Q: The target is a 4-oxalocrotonate tautomerase domain-containing protein, and the binder is a nanobody.

Target sequence: MDRPTHWTVRHFSQANPKGPGCDNVPALLRRLADAIEALGPAEIQDVVIESEMTEHGPWRSGTVYFHLPADKD

Starting nanobody: QVQLVESGGGLVQAGDSLRLSCAASGLTSDNYHLGWFRQAPGREREFVASILLDSGDTYGTDSVKGRFAISRDNAKNTMYLQMNSLKPEDTAVYYCAAVNLDSGPGPPAYWGQGTQVTVSS

This is the structural model for those sequences.
Amino acid sequence: MDRPTHWTVRHFSQANPKGPGCDNVPALLRRLADAIEALGPAEIQDVVIESEMTEHGPWRSGTVYFHLPADKD
Amino acid sequence: QVQLVESGGGLVQAGDSLRLSCAASGLTSDNYHLGWFRQAPGREREFVASILLDSGDTYGTDSVKGRFAISRDNAKNTMYLQMNSLKPEDTAVYYCAAVNLDSGPGPPAYWGQGTQVTVSS
């Protein structure tokens, strides 16, 4: 499906806490899912999980890329 | 910390109007998506209407088009849902929700406790 040129791709990110719990992917995914639900009619383009190695193991974060439908009236 | 408190619900007759309020505290910027959802007994929670705080853009579901309007008081951290021409099928618990679109620590989404709207025929 071709995307209208006036749609803006938006994003938000969520990270696990540093230290204990940093590697808890299920908790991260649940928080991302809750936010996606709360965005209502958003069209999700990508969900990207990233990791940064720390002294406590991999520190996980996720970014949701989305756009909202244009309301032309 | 973001907190959302809904008010303005009640029991009304079909054809009446109500205005719901969502008092938001702890917003850290204008980069939030604020919205109204509703849940009727035995049904899944459904999107009603939303507003982007930075642009003022609004969105609304088809079932309420022309009857409900979302707005925000620029001087207050309060979002409103004006509900006109209410029908029995609008009966539900109405929730406000906020999504922080800035990157940062803390939960990305927040929900209010809900306010009951009952529309009798």

How do they sit together?

A: All structures and outcomes here are computer predictions, not laboratory measurements. With each chain numbered sequentially, the nanobody's CDR3 lies across target strand residues Phe12 and Gln14 and a helix bearing Ala35, Ala38 and Leu39. CDR1 and CDR2 meet the target's Leu68. From the framework, Phe37, Phe47 and Trp111 cover target residues between Ala38 and Pro41, while Arg45 pairs with the target's Glu37. Each mutant is compared with the template, the best design so far.

Q: Leu52 in CDR2 rests against the target's Arg10 and Leu68. Is predicted binding weaker or stronger with L52I?

A: Far weaker. The mutant has no reliable docked position. Isoleucine is just as hydrophobic, so shape may matter, but there are no contacts to show how.

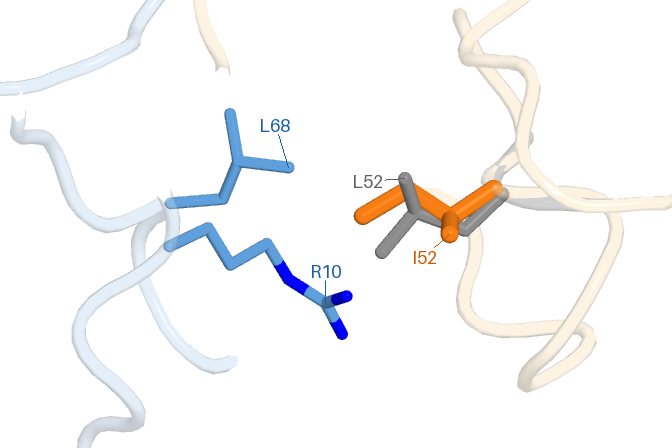
L52I overlaid on the earlier pose beside Arg10 and Leu68, with the old side chain gray, the new one orange and target residues blue. Throughout, dashed lines are the polar contacts of just the one model drawn; only those that persist from model to model count as bonds in the text.

Q: Pro108 in CDR3 touches the target's Gln14, Arg31 and Ala35. Suppose P108V were introduced. What would happen?

A: Probably little change in predicted binding. Valine meets the target's Phe12 and Gln14, and the binder's Trp111 picks up Glu37. The contacts gained and lost seem to balance.

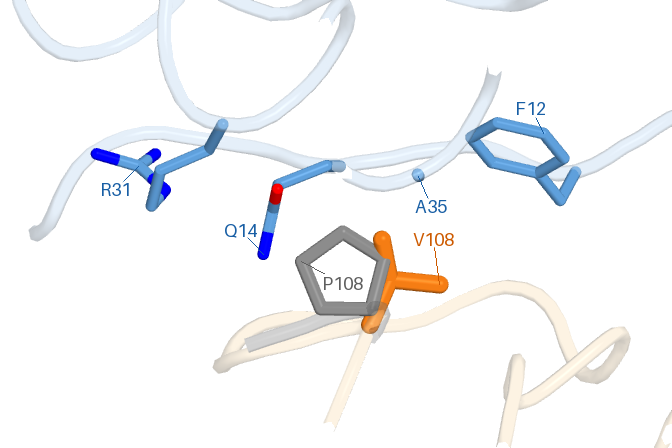
P108V with target residues Phe12, Gln14, Arg31 and Ala35.

Q: His33 in CDR1 sits against the target's Leu39 and Leu68. Judge H33W: does predicted binding drop?

A: Yes, steeply, and no dependable binding arrangement emerges. Tryptophan's double ring may be too large for the space by those leucines.

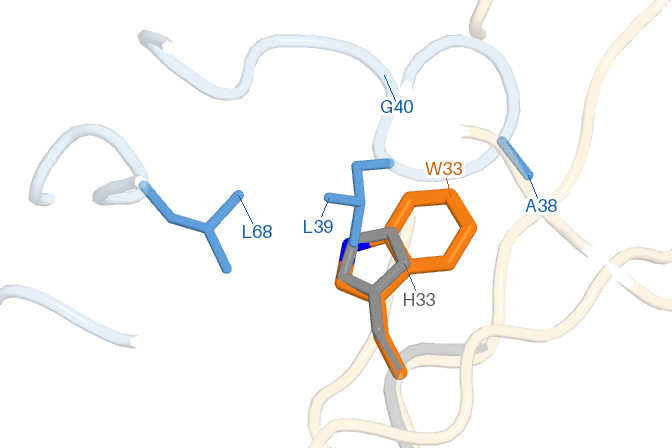
H33W overlaid on the earlier pose, near target Ala38, Leu39, Gly40 and Leu68.

Q: Pro105 in CDR3 has no consistent contact with the target. Does P105V improve predicted affinity?

A: Yes, it improves. Valine reaches the target's Ala15, while the binder's Ala109 gains Asp34 and its Trp111 gains Glu37. Removing proline's backbone constraint may let the loop settle closer. This mutant becomes the template.

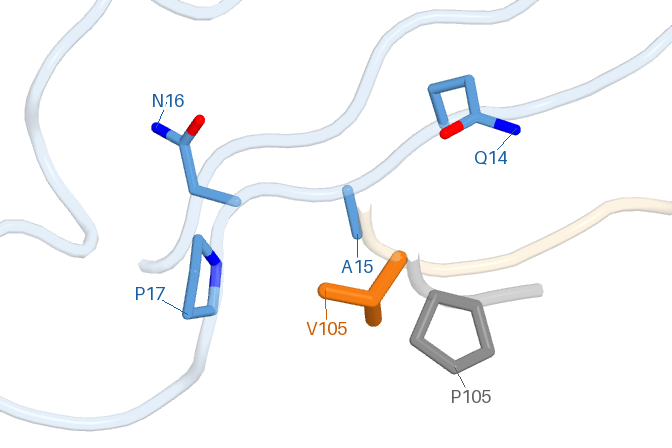
P105V beside target Gln14, Ala15, Asn16 and Pro17.

Q: In CDR3, Leu101 packs against the target's Phe12 and Phe66, and Gly106 now only grazes Gln14. In which direction does L101I+G106L push predicted binding?

A: Sharply downward. Ile101 merely brushes the target's Arg10, His11, Phe12 and Leu39, and Leu106 hardly meets Gln14. Lost aromatic packing is a plausible cause, though either swap could contribute.

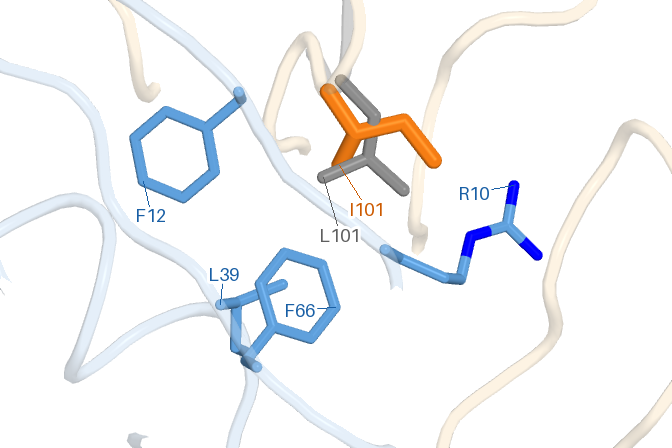
L101I among target Arg10, Phe12, Leu39 and Phe66.

Q: Take Gly106 alone, with its faint touch on the target's Gln14. Weaker or stronger in the prediction with G106W?

A: Weaker. Tryptophan lies against the target's Arg31, so the new contact doesn't explain the decline. Its bulk may disturb the loop.

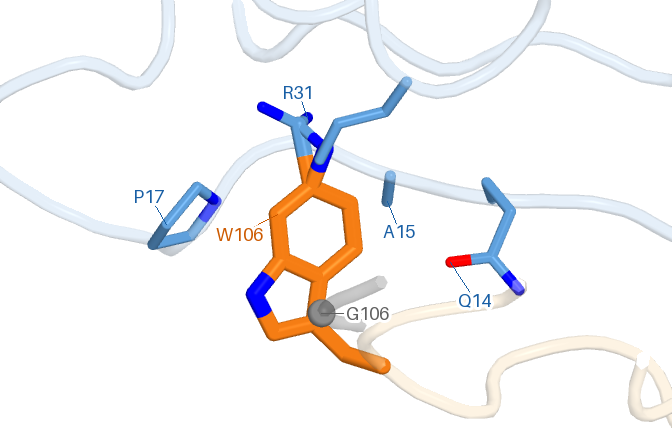
G106W near target Gln14, Ala15, Pro17 and Arg31.

Q: Ala109 in CDR3 rests on the target's helix at Asp34 and Ala35. What would A109V do?

A: Predicted binding would barely move. Valine adds the target's Ala38, but the binder loses His33's hydrogen bond to the Ala38 backbone, Trp111's to Asp34, and Arg45's salt bridge with Glu37. Extra packing apparently offsets those polar losses and no more.

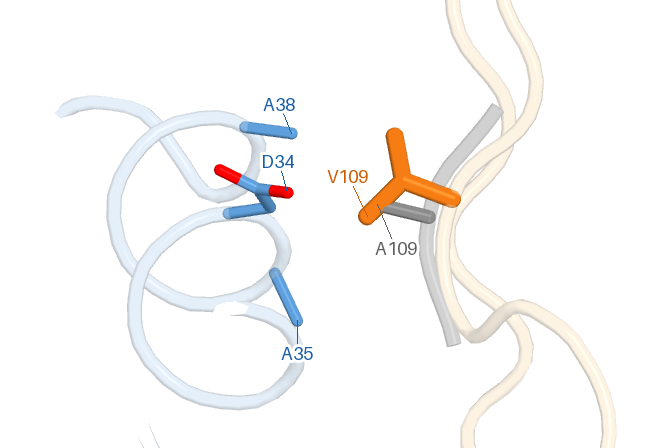
A109V against target Asp34, Ala35 and Ala38.

Q: Val99 in CDR3 touches the target's Ala38 and Leu39, and Gly106 skims Gln14. Does predicted binding drop with V99P+G106L?

A: Yes, heavily. Pro99 keeps both contacts, and Leu106 just skirts the target's Gln14 and Arg31. However, the binder's His33 loses its bond to Ala38, Tyr59 leaves Leu68, and Ala109 leaves Asp34. Proline may distort the base of CDR3, but the two swaps can't be separated.

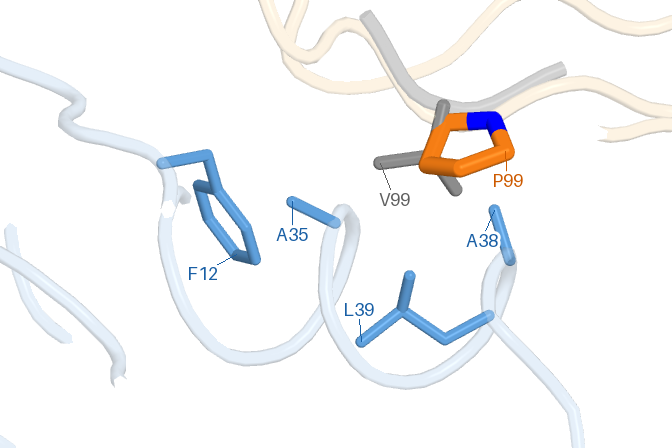
V99P with target Phe12, Ala35, Ala38 and Leu39.

Q: Back to Leu101, against the target's Phe12 and Phe66. Does L101V alone improve predicted affinity?

A: No, it falls a long way, and the binder's placement becomes uncertain. Valine is shorter and branches next to the backbone, so it probably cannot fill leucine's space by the aromatic rings.

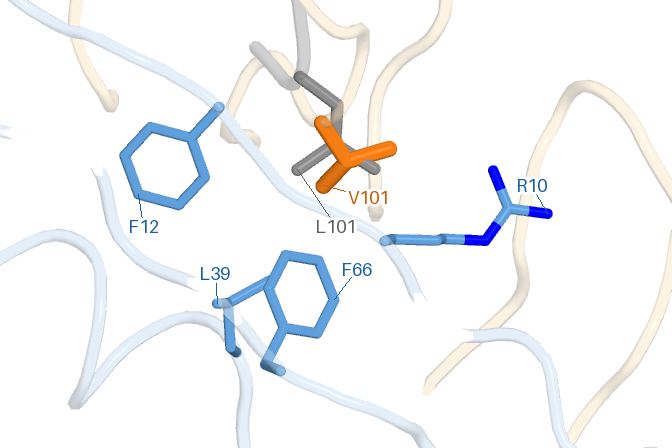
L101V overlaid on the earlier pose, with target Arg10, Phe12, Leu39 and Phe66.

Q: Asp54 in CDR2 forms a salt bridge with the target's Arg10, while Gly106 scarcely meets Gln14. Which way does D54F+G106R push predicted binding?

A: Far downward. Phe54 finds no lasting partner and Arg106 only grazes Gln14, although the binder's His33 gains packing on Leu68. Losing the charge pair could hurt, as could placing a positive charge near the target's Arg31.

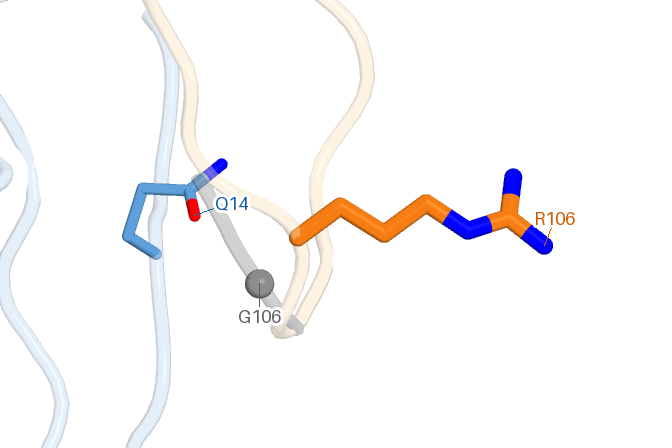
G106R beside the target's Gln14.

Q: In CDR3, Gly104 makes backbone-to-backbone hydrogen bonds with the target's Ser13 and Ala15, and Val105 touches Ala15. Is G104L+V105W predicted weaker or stronger?

A: Weaker, despite new contacts. Trp105 meets the target's Pro17, Lys18 and Trp59, Leu104 lies on Ser13 and Gln14, and the binder's Ser103 gains a backbone hydrogen bond to Gln14. But position 104 keeps only its Ala15 bond, and Ala109 loses Ala35. Backbone fit may matter more here than added bulk.

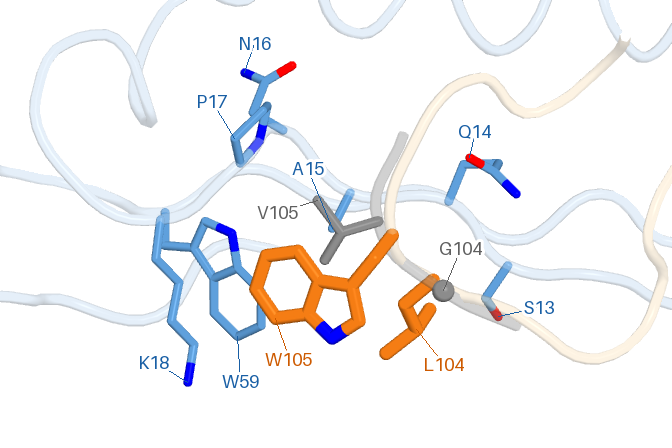
G104L+V105W along target residues Ser13 to Lys18, with target Trp59.

Q: Suppose Asp54, the partner of the target's Arg10, were changed alone, as D54W. What would happen?

A: Binding is predicted to weaken. Tryptophan makes no stable contact, and the binder's Tyr59 slips off the target's Leu68. The swap seems to give up a salt bridge for nothing in return.

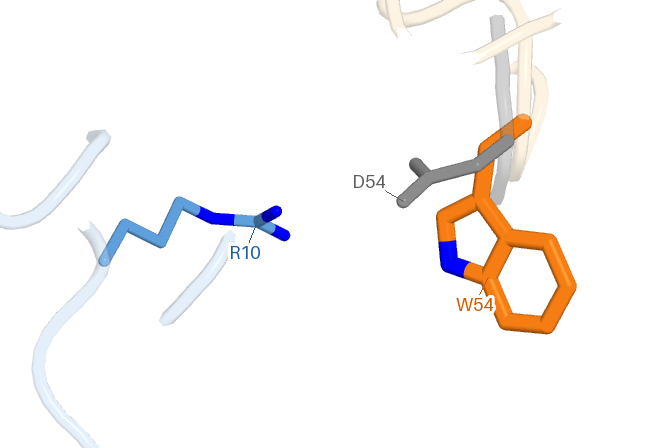
D54W near the target's Arg10.

Q: Leu101 meets the target's Phe12 and Phe66, and Gly104 bonds to the backbone of Ser13 and Ala15. Judge L101T+G104R: does predicted binding drop?

A: Yes, severely, leaving no trustworthy pose. Threonine is valine-shaped but polar, so it probably suits the aromatic patch poorly. Arginine's share of the loss is unknown.

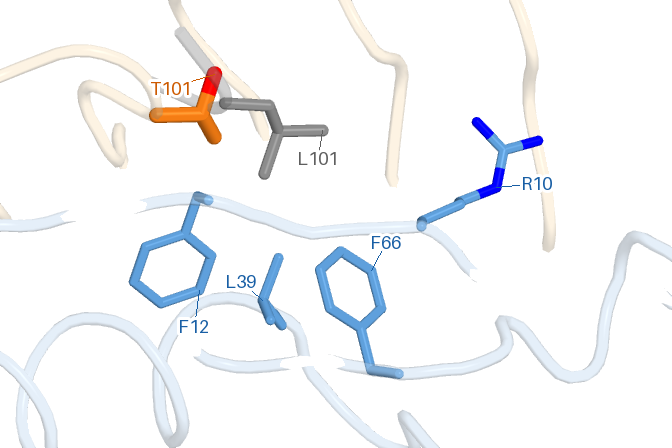
L101T with target Arg10, Phe12, Leu39 and Phe66.

Q: The binder's Tyr59, by CDR2, covers the target's Pro41, Leu68 and Pro69, and Pro108 touches Gln14, Arg31 and Ala35. Does Y59T+P108R improve predicted affinity?

A: Yes, it rises, and this becomes the template. Thr59 keeps only Pro69, Arg108 lies against Phe12 and Ala35, and the binder's His33 gains Leu68. Meanwhile Asp54 loses its salt bridge and Leu101 loses Phe66, so neither contact is indispensable. Arginine's long side chain may fit well along Phe12, but the contacts don't clearly explain the gain or credit either swap.

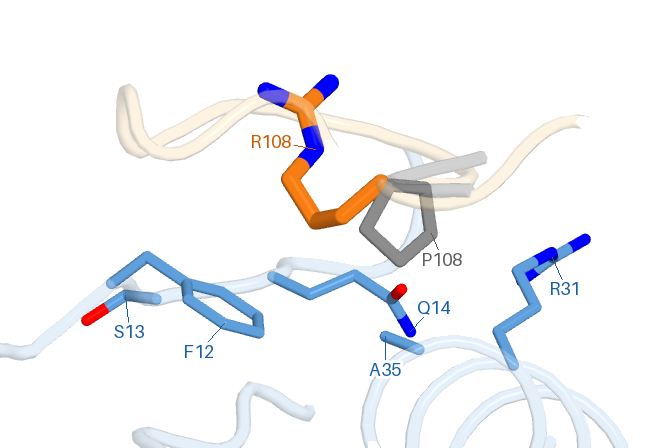
P108R with target Phe12, Ser13, Gln14, Arg31 and Ala35.

Q: Val105 now touches the target's Ala15 and Pro17, and Gly106 lightly brushes Gln14, Ala15 and Arg31. In which direction does V105E+G106E push predicted binding?

A: Upward, and both swaps enter the template. Each glutamate makes a backbone hydrogen bond to the target's Gln14. Glu105 also packs against Asn16 and Pro17 and hydrogen-bonds to the Lys18 backbone. These bonds probably secure the loop. Negative charge may also suit the nearby Lys18 and Arg31, though no salt bridge appears.

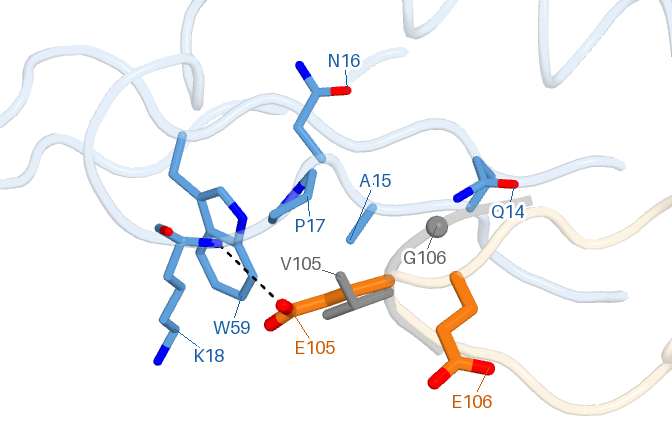
V105E+G106E along target residues Gln14 to Lys18, with target Trp59.

Q: Leu52 now rests only on the target's Leu68. Weaker or stronger in the prediction with L52V?

A: Neither. Valine just grazes the target's Arg10 and Leu68, and the binder's Asp57 comes near the like-charged target Asp71. This template apparently needs little from Leu52. Valine branches as isoleucine does, so branching alone is unlikely to explain L52I, which was also made on a different template.

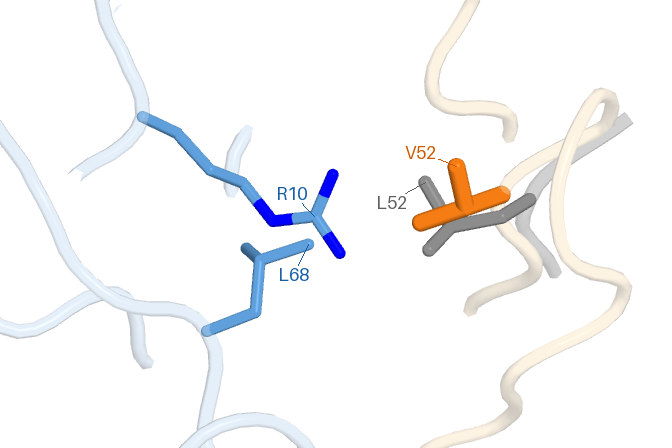
L52V beside target Arg10 and Leu68.

Q: Glu105 bonds to the target's Gln14 and Lys18 and lies on Asn16 and Pro17. What would E105D do?

A: Probably little to predicted binding. Aspartate packs against the target's Ala15 and Pro17 and makes a backbone hydrogen bond to Arg31. The shorter acid seems to find comparable partners, and the template keeps glutamate.

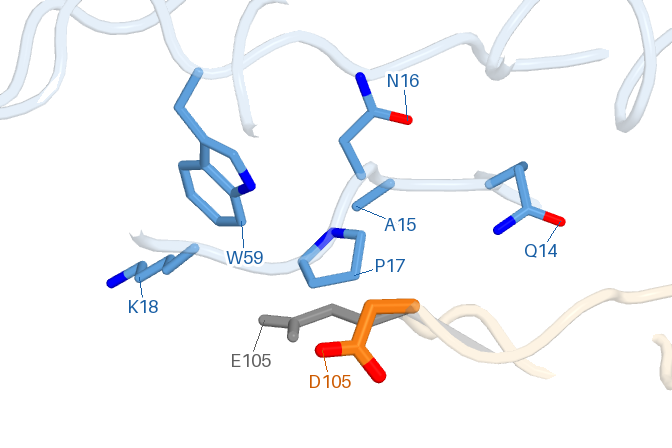
E105D beside target residues Gln14 to Lys18 and target Trp59.

Q: Arg108 now packs against the target's Phe12 and Gln14, with a backbone hydrogen bond to Gln14. Does predicted binding drop with R108Y?

A: Yes, drastically, and the complex has no convincing arrangement. Proline, valine and arginine all fit here, so tyrosine's broad, rigid ring may be the obstacle.

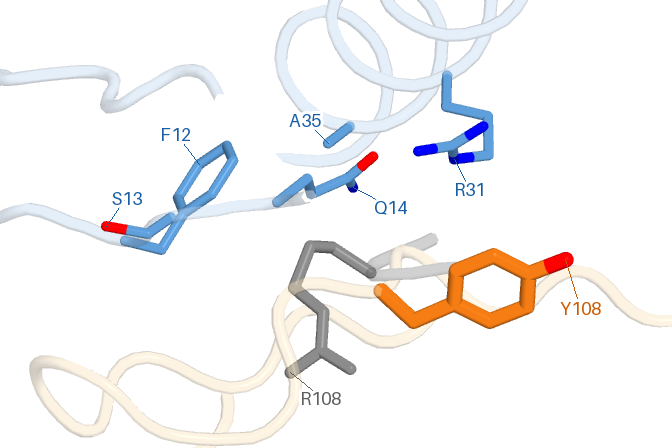
R108Y with target Phe12, Ser13, Gln14, Arg31 and Ala35.

Q: Which design is best overall?

A: The one carrying Y59T+P105E+G106E+P108R relative to the start. Its predicted binding is far better than the starting nanobody's, and its interface is modelled with confidence.

Final sequence: QVQLVESGGGLVQAGDSLRLSCAASGLTSDNYHLGWFRQAPGREREFVASILLDSGDTTGTDSVKGRFAISRDNAKNTMYLQMNSLKPEDTAVYYCAAVNLDSGEEPRAYWGQGTQVTVSS

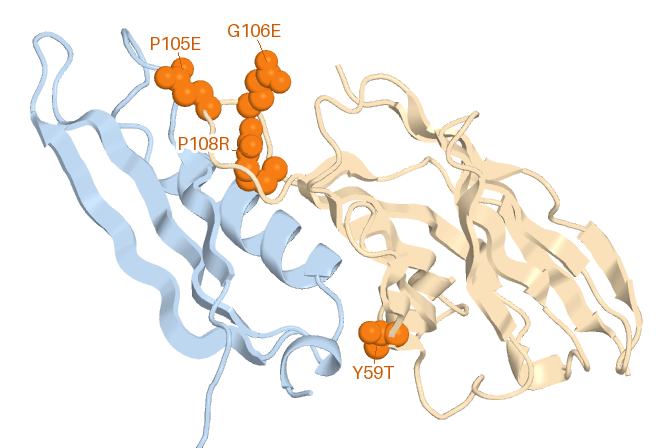
The whole final complex, with the target pale blue, the binder pale orange and side chains that differ from the start as orange spheres.

Q: What does this target want from a binder?

A: The predictions favor hydrophobic packing beside a hydrogen-bonded CDR3. The binder's Val99 and Leu101 cover the target's Phe12, with leucine's shape apparently important, and His33 fits against Leu39 and Leu68. Ala109 and the framework's Phe37, Phe47 and Trp111 cover the helix and the loop after it, while Arg45 pairs with the target's Glu37.

Along the target's Ser13 to Lys18, they favor keeping Gly104 for backbone pairing, with an acidic residue at binder position 105 and glutamate at 106. Arg108 with Thr59 is favored as a pair.

They disfavor large aromatics at binder positions 33, 54, 106 and 108, valine at 101, and isoleucine at 52 in the starting design. Pro99, Ile101, Thr101, Leu104, Arg104, Trp105, Leu106 and Arg106 are suspect too, though each appears only in a double swap. Extra contact from a bulkier side chain is no guarantee of better predicted binding.